Substitutions in a nanobody directed at a bacterial DUF2853 protein

The surface covered by the nanobody was a largely helical patch of a bacterial DUF2853 family protein, mixing positively charged side chains with small polar and nonpolar ones. All structures and binding effects described here were predicted by computation, and none was measured in a laboratory.

Target sequence: MADWAADVKKYAPDADDTVIAGIVKHCGIALQSADSSLVSFSDPAELARVRESFLKKKLGLTEDDASLDAAISSVGAKLAGTSRRNRVTVYYLLADHFGKLSLFG

Starting binder sequence: QVQLVESGGGLVQAGGSLRLSCAASGYTFSTYEMGWFRQAPGKEREGVAAMTSDGSKALYADSVKGRFTISRDKGKNTVYLQMDSLKPEDTATYYCAAGDDIYSPGDFDQWGQGTQVTVSS

Here is the predicted structure of the unmutated complex.
Amino acid sequence: MADWAADVKKYAPDADDTVIAGIVKHCGIALQSADSSLVSFSDPAELARVRESFLKKKLGLTEDDASLDAAISSVGAKLAGTSRRNRVTVYYLLADHFGKLSLFG
Amino acid sequence: QVQLVESGGGLVQAGGSLRLSCAASGYTFSTYEMGWFRQAPGKEREGVAAMTSDGSKALYADSVKGRFTISRDKGKNTVYLQMDSLKPEDTATYYCAAGDDIYSPGDFDQWGQGTQVTVSS
């Protein structure tokens, strides 16, 4: 099993393992395929899915689409040094950005 | 009122095959992402397979890859799980579930009653 926590901690060294485990559980079998365990920042349909499902529904955010898309872009910029952008890490950084990590702990 | 009804479970010998069906009623099937979960006695429920609403992408648990196939028929409002090369460890109650995003199956909130699959050695 991949070490999702290690990747999160490259960008958030103080990340709580319980929160990371909650995000791993949220993603479920999506983490058991190489393609679905990553987020493609060049795929507009995938980014819309992150906005509509994760940000709006799971995190309960009511900001407008432009603000949510800007946050997604900001996380993408933080991960630009790697070609593999792990879904767990993307979701962790977005939840942290909006102060919603407690939903997973 | 939405309902998901599973069928096709039963007793089968190891190496055999079964096809589970999940009929959806009460809302538009084409807008839901669908999944199959299973729970054996004394174990936590686990995801088995999931498919996008348009059928373009399917996900599988490592334990079933190459043996199970999820599919959907929007004309019949039905999702299927073809189970081949069955093993005793596949014995469980199998549940159909629906949600908004196969990448977030932890949020699936519409569930069927389950159908029993028993694989004898």

Residues are numbered sequentially along each chain, without an antibody numbering scheme. The binder's CDR3 loop lay against target His26, Arg49, Ser53 and their neighbours, while CDR2 and the framework met the stretch from Ile29 to Gln32. In each round, a script made substitutions in the parent sequence, the best design up to that point.

Round 1. Three CDR3 substitutions were combined: aspartate 100 to glutamine, isoleucine 102 to tyrosine and serine 104 to threonine. The aspartate had formed a salt bridge with target Lys57, the isoleucine had grazed Ala30 and Arg49, and the serine had hydrogen-bonded to His26. In predicted binding, the variant was far inferior to the parent sequence. It could not be placed reliably on the target, and no single substitution could be blamed.

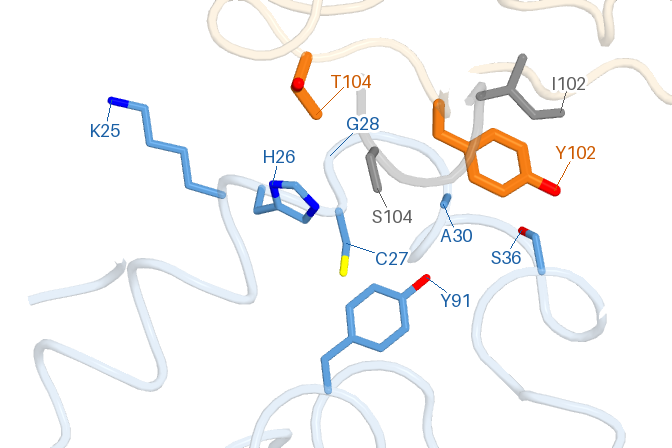
Serine 104 to threonine and isoleucine 102 to tyrosine are overlaid on the parent pose near target His26 and Ala30, with old side chains gray, new ones orange and target residues blue. In every panel, a dashed line is a polar contact in that particular model; a bond that most other predictions lack is treated as absent in the text.

Round 2. Aspartate 101 to glutamine altered a CDR3 residue that had paired with target Arg49 and hydrogen-bonded to Ser53. This yielded a much looser predicted binder, with no dependable pose. Glutamine is longer and neutral, so the starting interface probably needed the charge or short reach of aspartate.

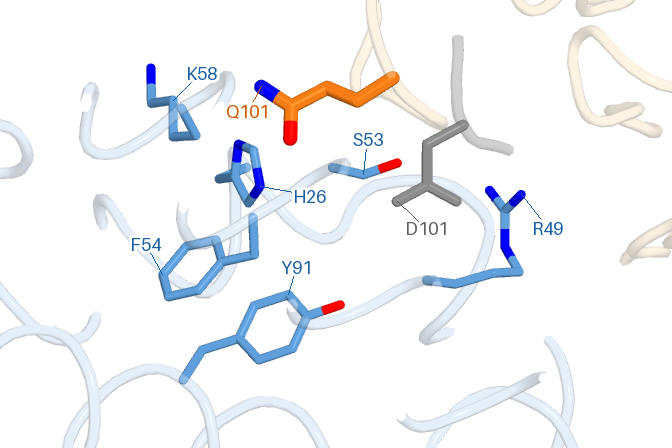
Aspartate 101 to glutamine is shown beside target Arg49 and Ser53.

Round 3. Aspartate 101 to glycine removed the same side chain from Arg49 and Ser53 altogether. According to the prediction, the variant bound far worse than the parent sequence, again without a settled pose. Since glycine adds no bulk, loss of the carboxylate was the simplest explanation for both results.

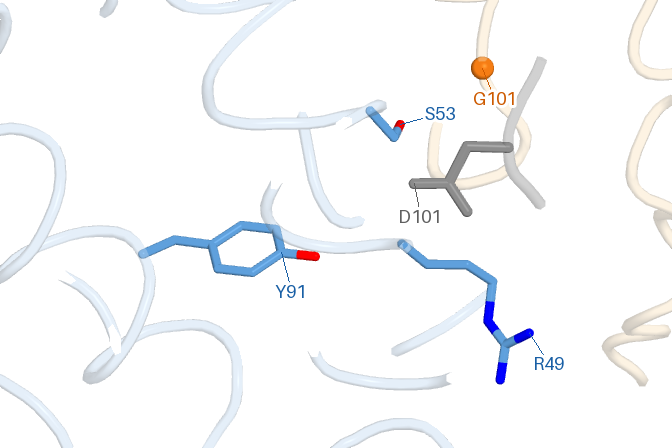
Aspartate 101 to glycine is shown near target Arg49 and Ser53.

Round 4. Aspartate 100 to tryptophan replaced the residue that had packed against target Lys57 and paired with its charge. Computed affinity was about level, and the parent sequence was retained. Tryptophan still lay against the lysine, where its broad ring may have compensated for the missing salt bridge.

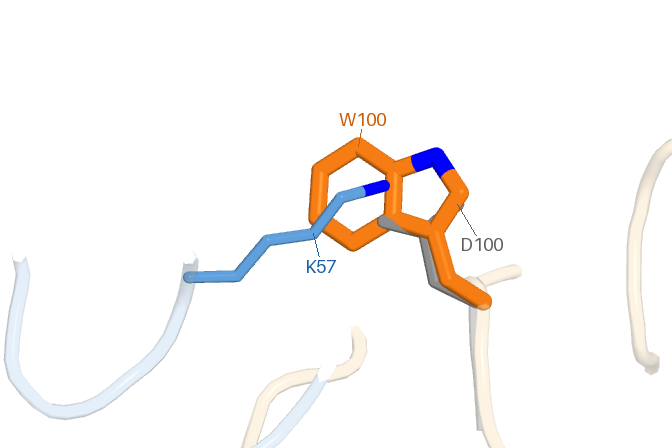
Aspartate 100 to tryptophan is shown against target Lys57.

Round 5. Tyrosine 103 to isoleucine, serine 104 to glutamine and glycine 106 to leucine were introduced together. The tyrosine had rested on target Ala30, Ser36, Arg49 and Arg87, while the serine side chain and glycine backbone had bonded to His26. Engagement with the target was expected to be severely impaired. No credible pose emerged, possibly because both partners of His26 had been enlarged.

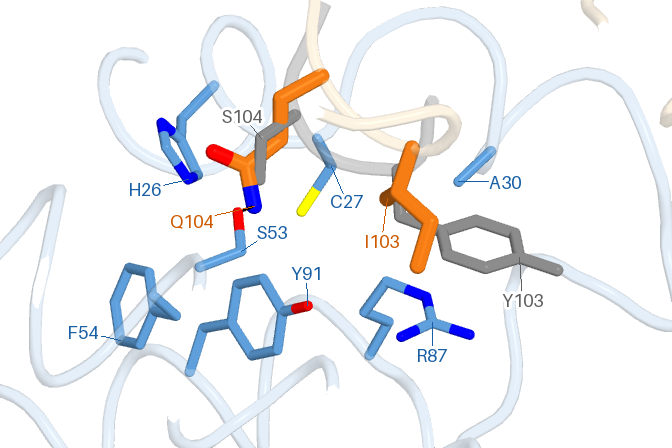
Tyrosine 103 to isoleucine and serine 104 to glutamine are shown near target His26, Ala30 and Arg87.

Round 6. Threonine 52 to tyrosine in CDR2 accompanied aspartate 100 to tyrosine and glycine 106 to serine. The original residues had, respectively, brushed target Arg49, paired with Lys57 and bonded to the His26 backbone. The combination made the binder far inferior in modelled binding. Tyr52 hydrogen-bonded to Arg49, Tyr100 packed against Lys57, and Ser106 bonded to both the backbone and side chain of His26. Binder Leu59 reached Ser36, but the salt bridge at position 100 disappeared and Tyr103 left Ala30. These mixed changes did not explain so large a decline.

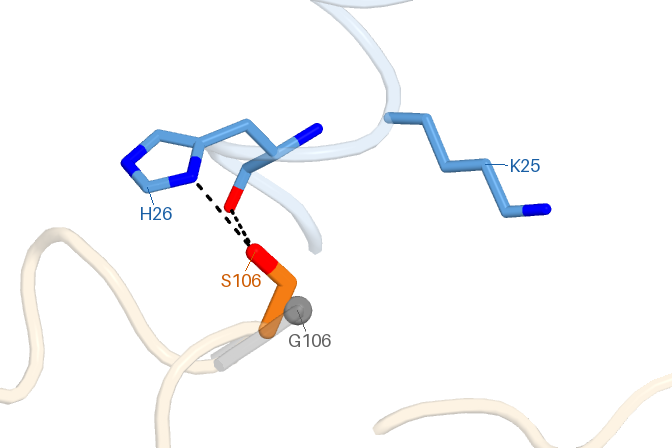
Glycine 106 to serine is shown beside target Lys25 and His26.

Round 7. Leucine 59 to glutamine altered a CDR2 residue packed against target Ile29 and Ala30, and aspartate 101 to leucine removed a partner of Arg49 and Ser53. The pair gave a much looser predicted binder whose placement was uncertain. Losing Asp101 had been damaging by itself, so the effect of Gln59 could not be read.

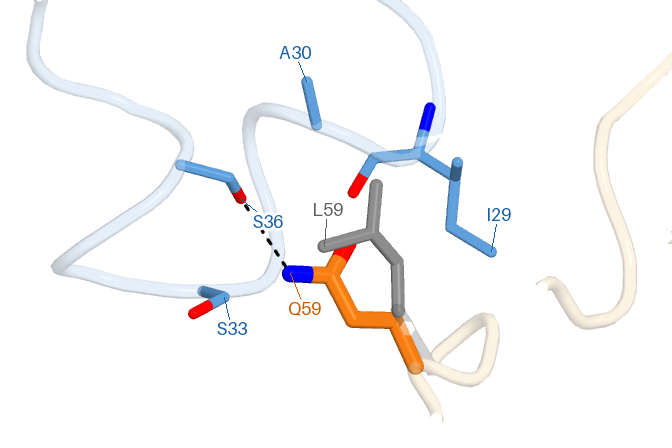
Leucine 59 to glutamine is shown near target Ile29 and Ala30.

Round 8. Leucine 59 to tyrosine was paired with tyrosine 103 to valine. Both original residues had touched target Ala30, the leucine also covering Ile29 and the tyrosine Ser36, Arg49 and Arg87. The variant was predicted to bind far worse and had no reliable pose. Reshaping two neighbouring contacts may have spoiled the fit, though their effects were inseparable.

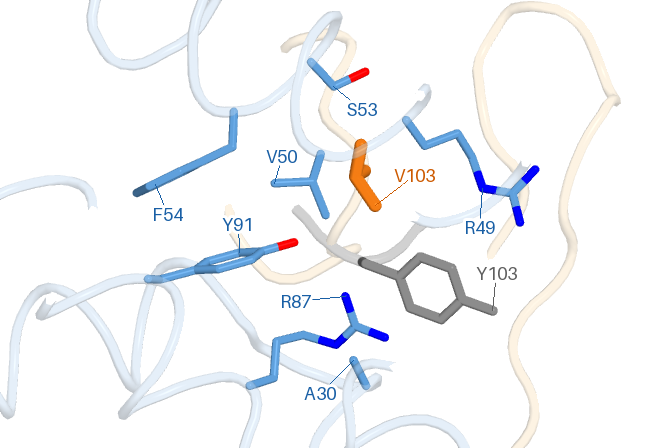
Tyrosine 103 to valine is shown among target Ala30, Arg49 and Arg87.

Round 9. Tyrosine 103 to asparagine was combined with aspartate 107 to serine. The tyrosine had spanned target Ala30, Ser36, Arg49 and Arg87, and the aspartate had touched His26 and paired with Lys58. Computed affinity rose, and this variant became the parent sequence. Asn103 hydrogen-bonded to Ser36 while still touching Arg87, and Ser107 bonded to Ser53. Binder Lys57 and Leu59 also reached target Ser36, and Ser104 bonded to Tyr91, whereas Glu33 lost its salt bridge to Arg49 and Asp101 left Ser53. The interface seemed to have resettled around Ser36, although neither substitution could be credited alone.

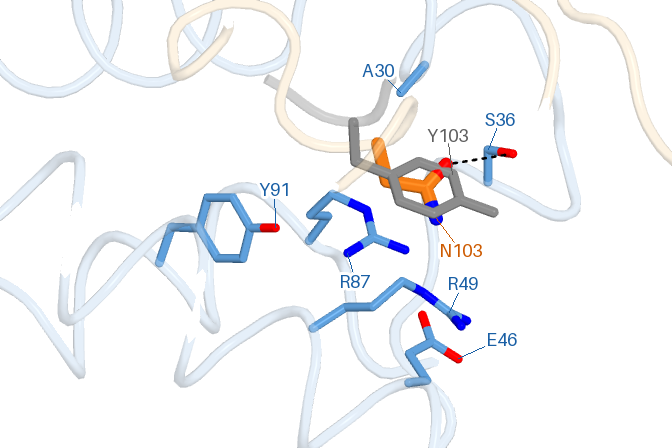
Tyrosine 103 to asparagine is shown near target Ser36 and Arg87.

Round 10. Aspartate 100 to tryptophan was combined with glycine 106 to proline, affecting the salt bridge to target Lys57 and the backbone bond to His26. Predicted engagement was greatly impaired, and no trustworthy pose remained. Tryptophan had been tolerated in the earlier parent sequence, so suspicion fell on proline, which restricts the backbone and lacks an amide hydrogen.

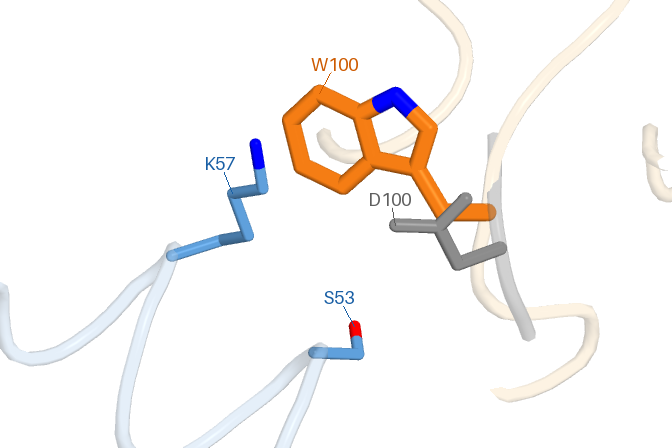
Aspartate 100 to tryptophan is shown near target Ser53 and Lys57.

Round 11. Aspartate 100 to threonine and glycine 106 to valine altered the same partners of target Lys57 and His26. The resulting binder was presumably far inferior, and the model could not position it confidently. Branched valine may have disfavored a loop shape open to glycine, but the lost charge could also have contributed.

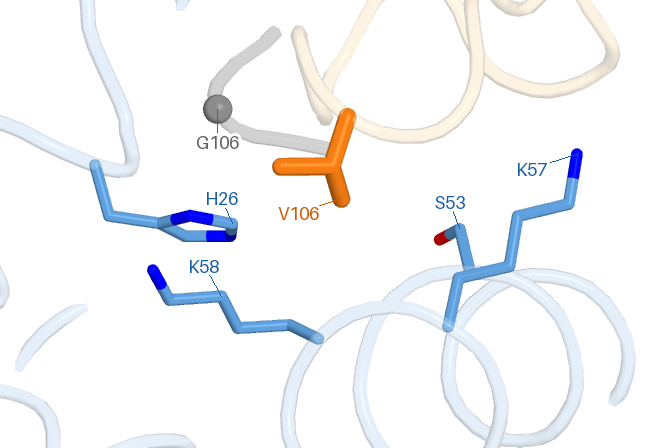
Glycine 106 to valine is shown near target His26.

Round 12. Proline 105 to aspartate replaced a CDR3 residue that had rested on target Cys27. This yielded a tighter predicted binder, which was adopted as the parent sequence. Asp105 made backbone-to-backbone hydrogen bonds with His26 and Cys27, packed against Gly28 and bonded to the Ile29 backbone. Binder Asp100 and Asp101 gained contact with Ser53, while Ser107 lost its bonds there and Ser104 released Tyr91. Removing the proline ring freed a backbone amide, which probably helped the loop pair with the target's main chain.

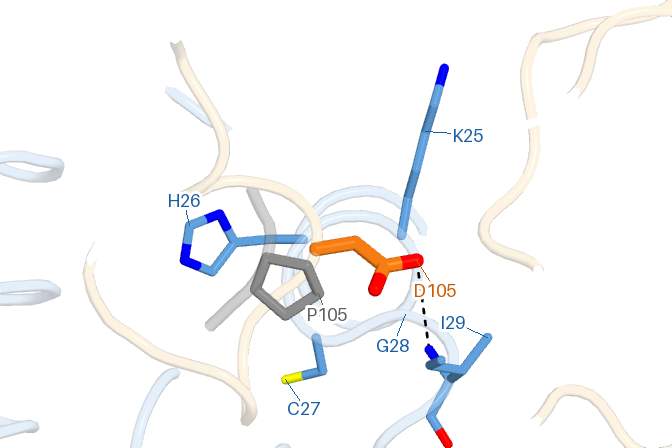
Proline 105 to aspartate is shown along target His26, Cys27, Gly28 and Ile29.

Round 13. Threonine 28 to glycine and glutamate 33 to aspartate in CDR1 accompanied threonine 52 to serine in CDR2. Only the glutamate had touched the target, and then marginally, at Arg49. The variant was predicted to bind better and became the parent sequence. None of the smaller replacements made a lasting contact, although binder Ser104 regained Tyr91 and Asp101 drew away from Ser53. The contacts left the gain largely unexplained, and an indirect effect on loop shape was possible.

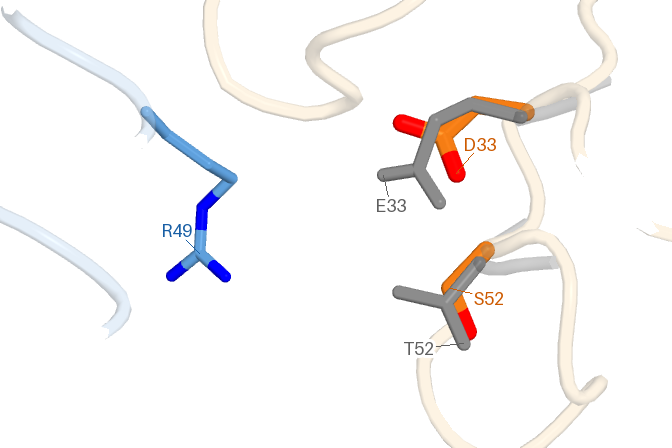
Glutamate 33 to aspartate and threonine 52 to serine are shown near target Arg49.

Round 14. Glycine 106 to arginine added a long side chain where only the backbone had bonded to target His26. Computed affinity fell sharply. Arginine kept that bond and packed against Lys25 and His26. Binder Asp101 returned to Ser53, but Asn103 lost its bond to Ser36, and Ser104 traded Tyr91 for His26. As every variant lacking Gly106 had fared badly, the loop probably depended on glycine's small size or conformational freedom.

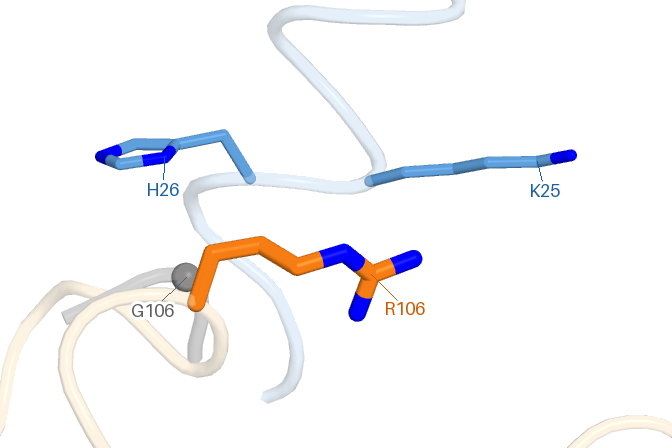
Glycine 106 to arginine is shown against target Lys25 and His26.

Round 15. Asparagine 103 to serine shortened the residue that had bonded to target Ser36 and touched Arg87. Engagement was expected to be impaired. Serine kept the Arg87 contact but lost the hydrogen bond, suggesting that polarity was insufficient without the reach of asparagine.

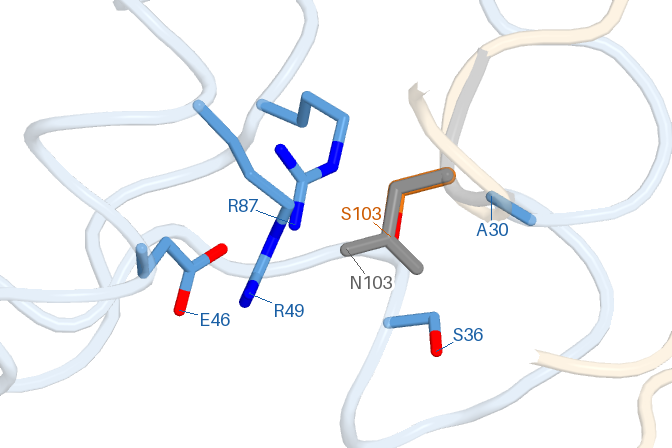
Asparagine 103 to serine is shown near target Ser36 and Arg87.

Round 16. Leucine 59 to phenylalanine enlarged the residue lying on target Ile29, Ala30 and Ser36. In predicted binding, it was far inferior to the parent sequence. The ring kept those contacts and added Ser33, and binder Asp101 touched Ser53. However, binder Lys57 lost its bond to Ser36 and Ser104 its bond to Tyr91, suggesting that the extra bulk displaced nearby polar contacts.

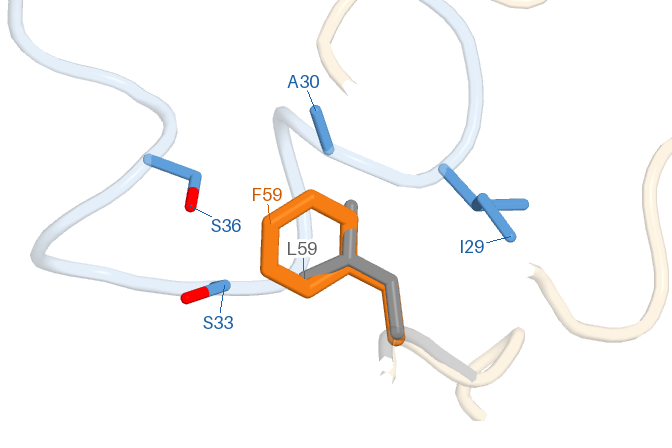
Leucine 59 to phenylalanine is shown against target Ile29, Ala30, Ser33 and Ser36.

Round 17. Leucine 59 to phenylalanine, at the same Ile29, Ala30 and Ser36 patch, was paired with aspartate 109 to glutamine, at a CDR3 position without a stable target contact. The pair produced a much looser predicted binder. Gln109 stayed clear of the target and the contact changes of round 16 recurred, so phenylalanine was the likely cause.

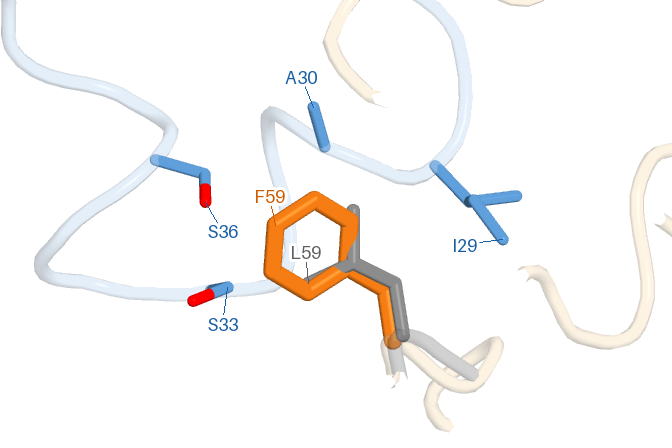
Leucine 59 to phenylalanine is shown in this variant near target Ile29, Ala30, Ser33 and Ser36.

Round 18. Leucine 59 to serine and asparagine 103 to leucine changed two partners of target Ser36, which had also touched Ile29 and Ala30, and Arg87, respectively. The prediction indicated far worse binding, with no well-defined pose. Plausibly, serine covered too little of the nonpolar patch while leucine could not supply the hydrogen bond.

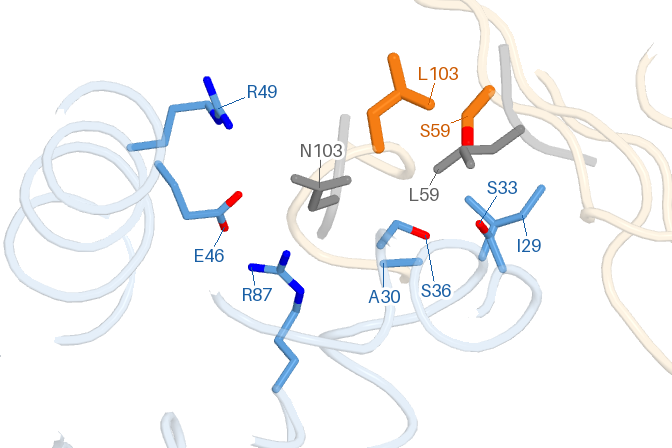
Leucine 59 to serine and asparagine 103 to leucine are shown near target Ile29, Ser36 and Arg87.

Round 19. Asparagine 103 to tyrosine, serine 104 to leucine and aspartate 105 to methionine replaced residues that had hydrogen-bonded to target Ser36, Tyr91 and the backbone of His26, Cys27 and Ile29, respectively. Computed affinity declined. Tyr103 recovered its original packing, Leu104 lay against His26, Phe54 and Tyr91, and Met105 touched Ile29 but bonded only to His26. Binder Asp101 rejoined Arg49 and Ser53, while binder Lys57 and Leu59 left Ser36 and Glu44 lost a salt bridge to Lys25. The added packing apparently did not repay the lost polar contacts.

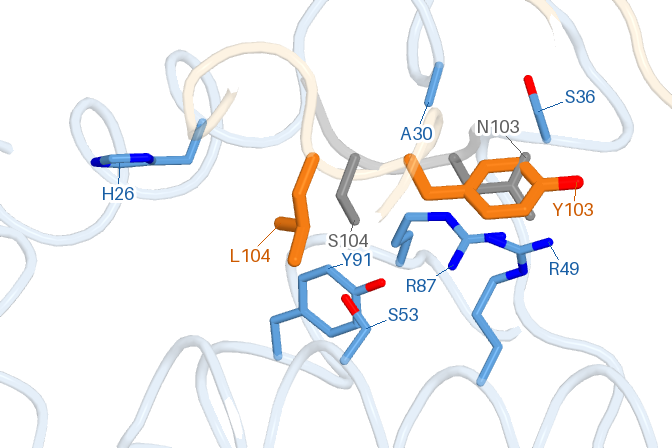
Asparagine 103 to tyrosine and serine 104 to leucine are shown near target His26, Ser36, Arg87 and Tyr91.

The best design was that of round 13, which carried the substitutions of rounds 9 and 12 as well as its own. Its interface was modelled with confidence, and it was predicted to bind far better than the starting nanobody.

Final binder sequence: QVQLVESGGGLVQAGGSLRLSCAASGYGFSTYDMGWFRQAPGKEREGVAAMSSDGSKALYADSVKGRFTISRDKGKNTVYLQMDSLKPEDTATYYCAAGDDINSDGSFDQWGQGTQVTVSS

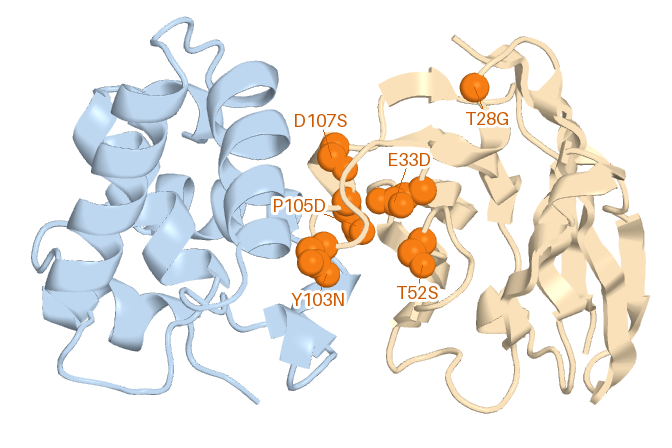
The final complex is shown with the target pale blue, the binder pale orange and side chains that differ from the start as orange spheres.

Taken together, the predictions favored a CDR3 that hydrogen-bonded to the target's main chain between His26 and Ile29, with aspartate rather than proline at binder position 105 and glycine at 106. They favored asparagine at 103 to reach target Ser36, which binder Lys57 also bonded, and a medium-sized nonpolar leucine at 59 over Ile29 and Ala30. Small, polar Ser104 met His26 and Tyr91, though it was never varied alone. Asp100 engaged target Ser53 and Lys57, although tryptophan had been tolerated there in the starting design. In the framework, Glu44 paired with target Lys25, and Asp62 and Lys65 held Gln32; these were not tested.

The predictions argued against a side chain at 106, an aromatic ring at 59, shortening Asn103, and exchanging the polar residues at 103 to 105 for bulkier, more hydrophobic ones. They also argued against removing Asp101 from the starting design, although it made no steady contact in the final one. On this surface, well-placed hydrogen bonds were generally favored over additional packing.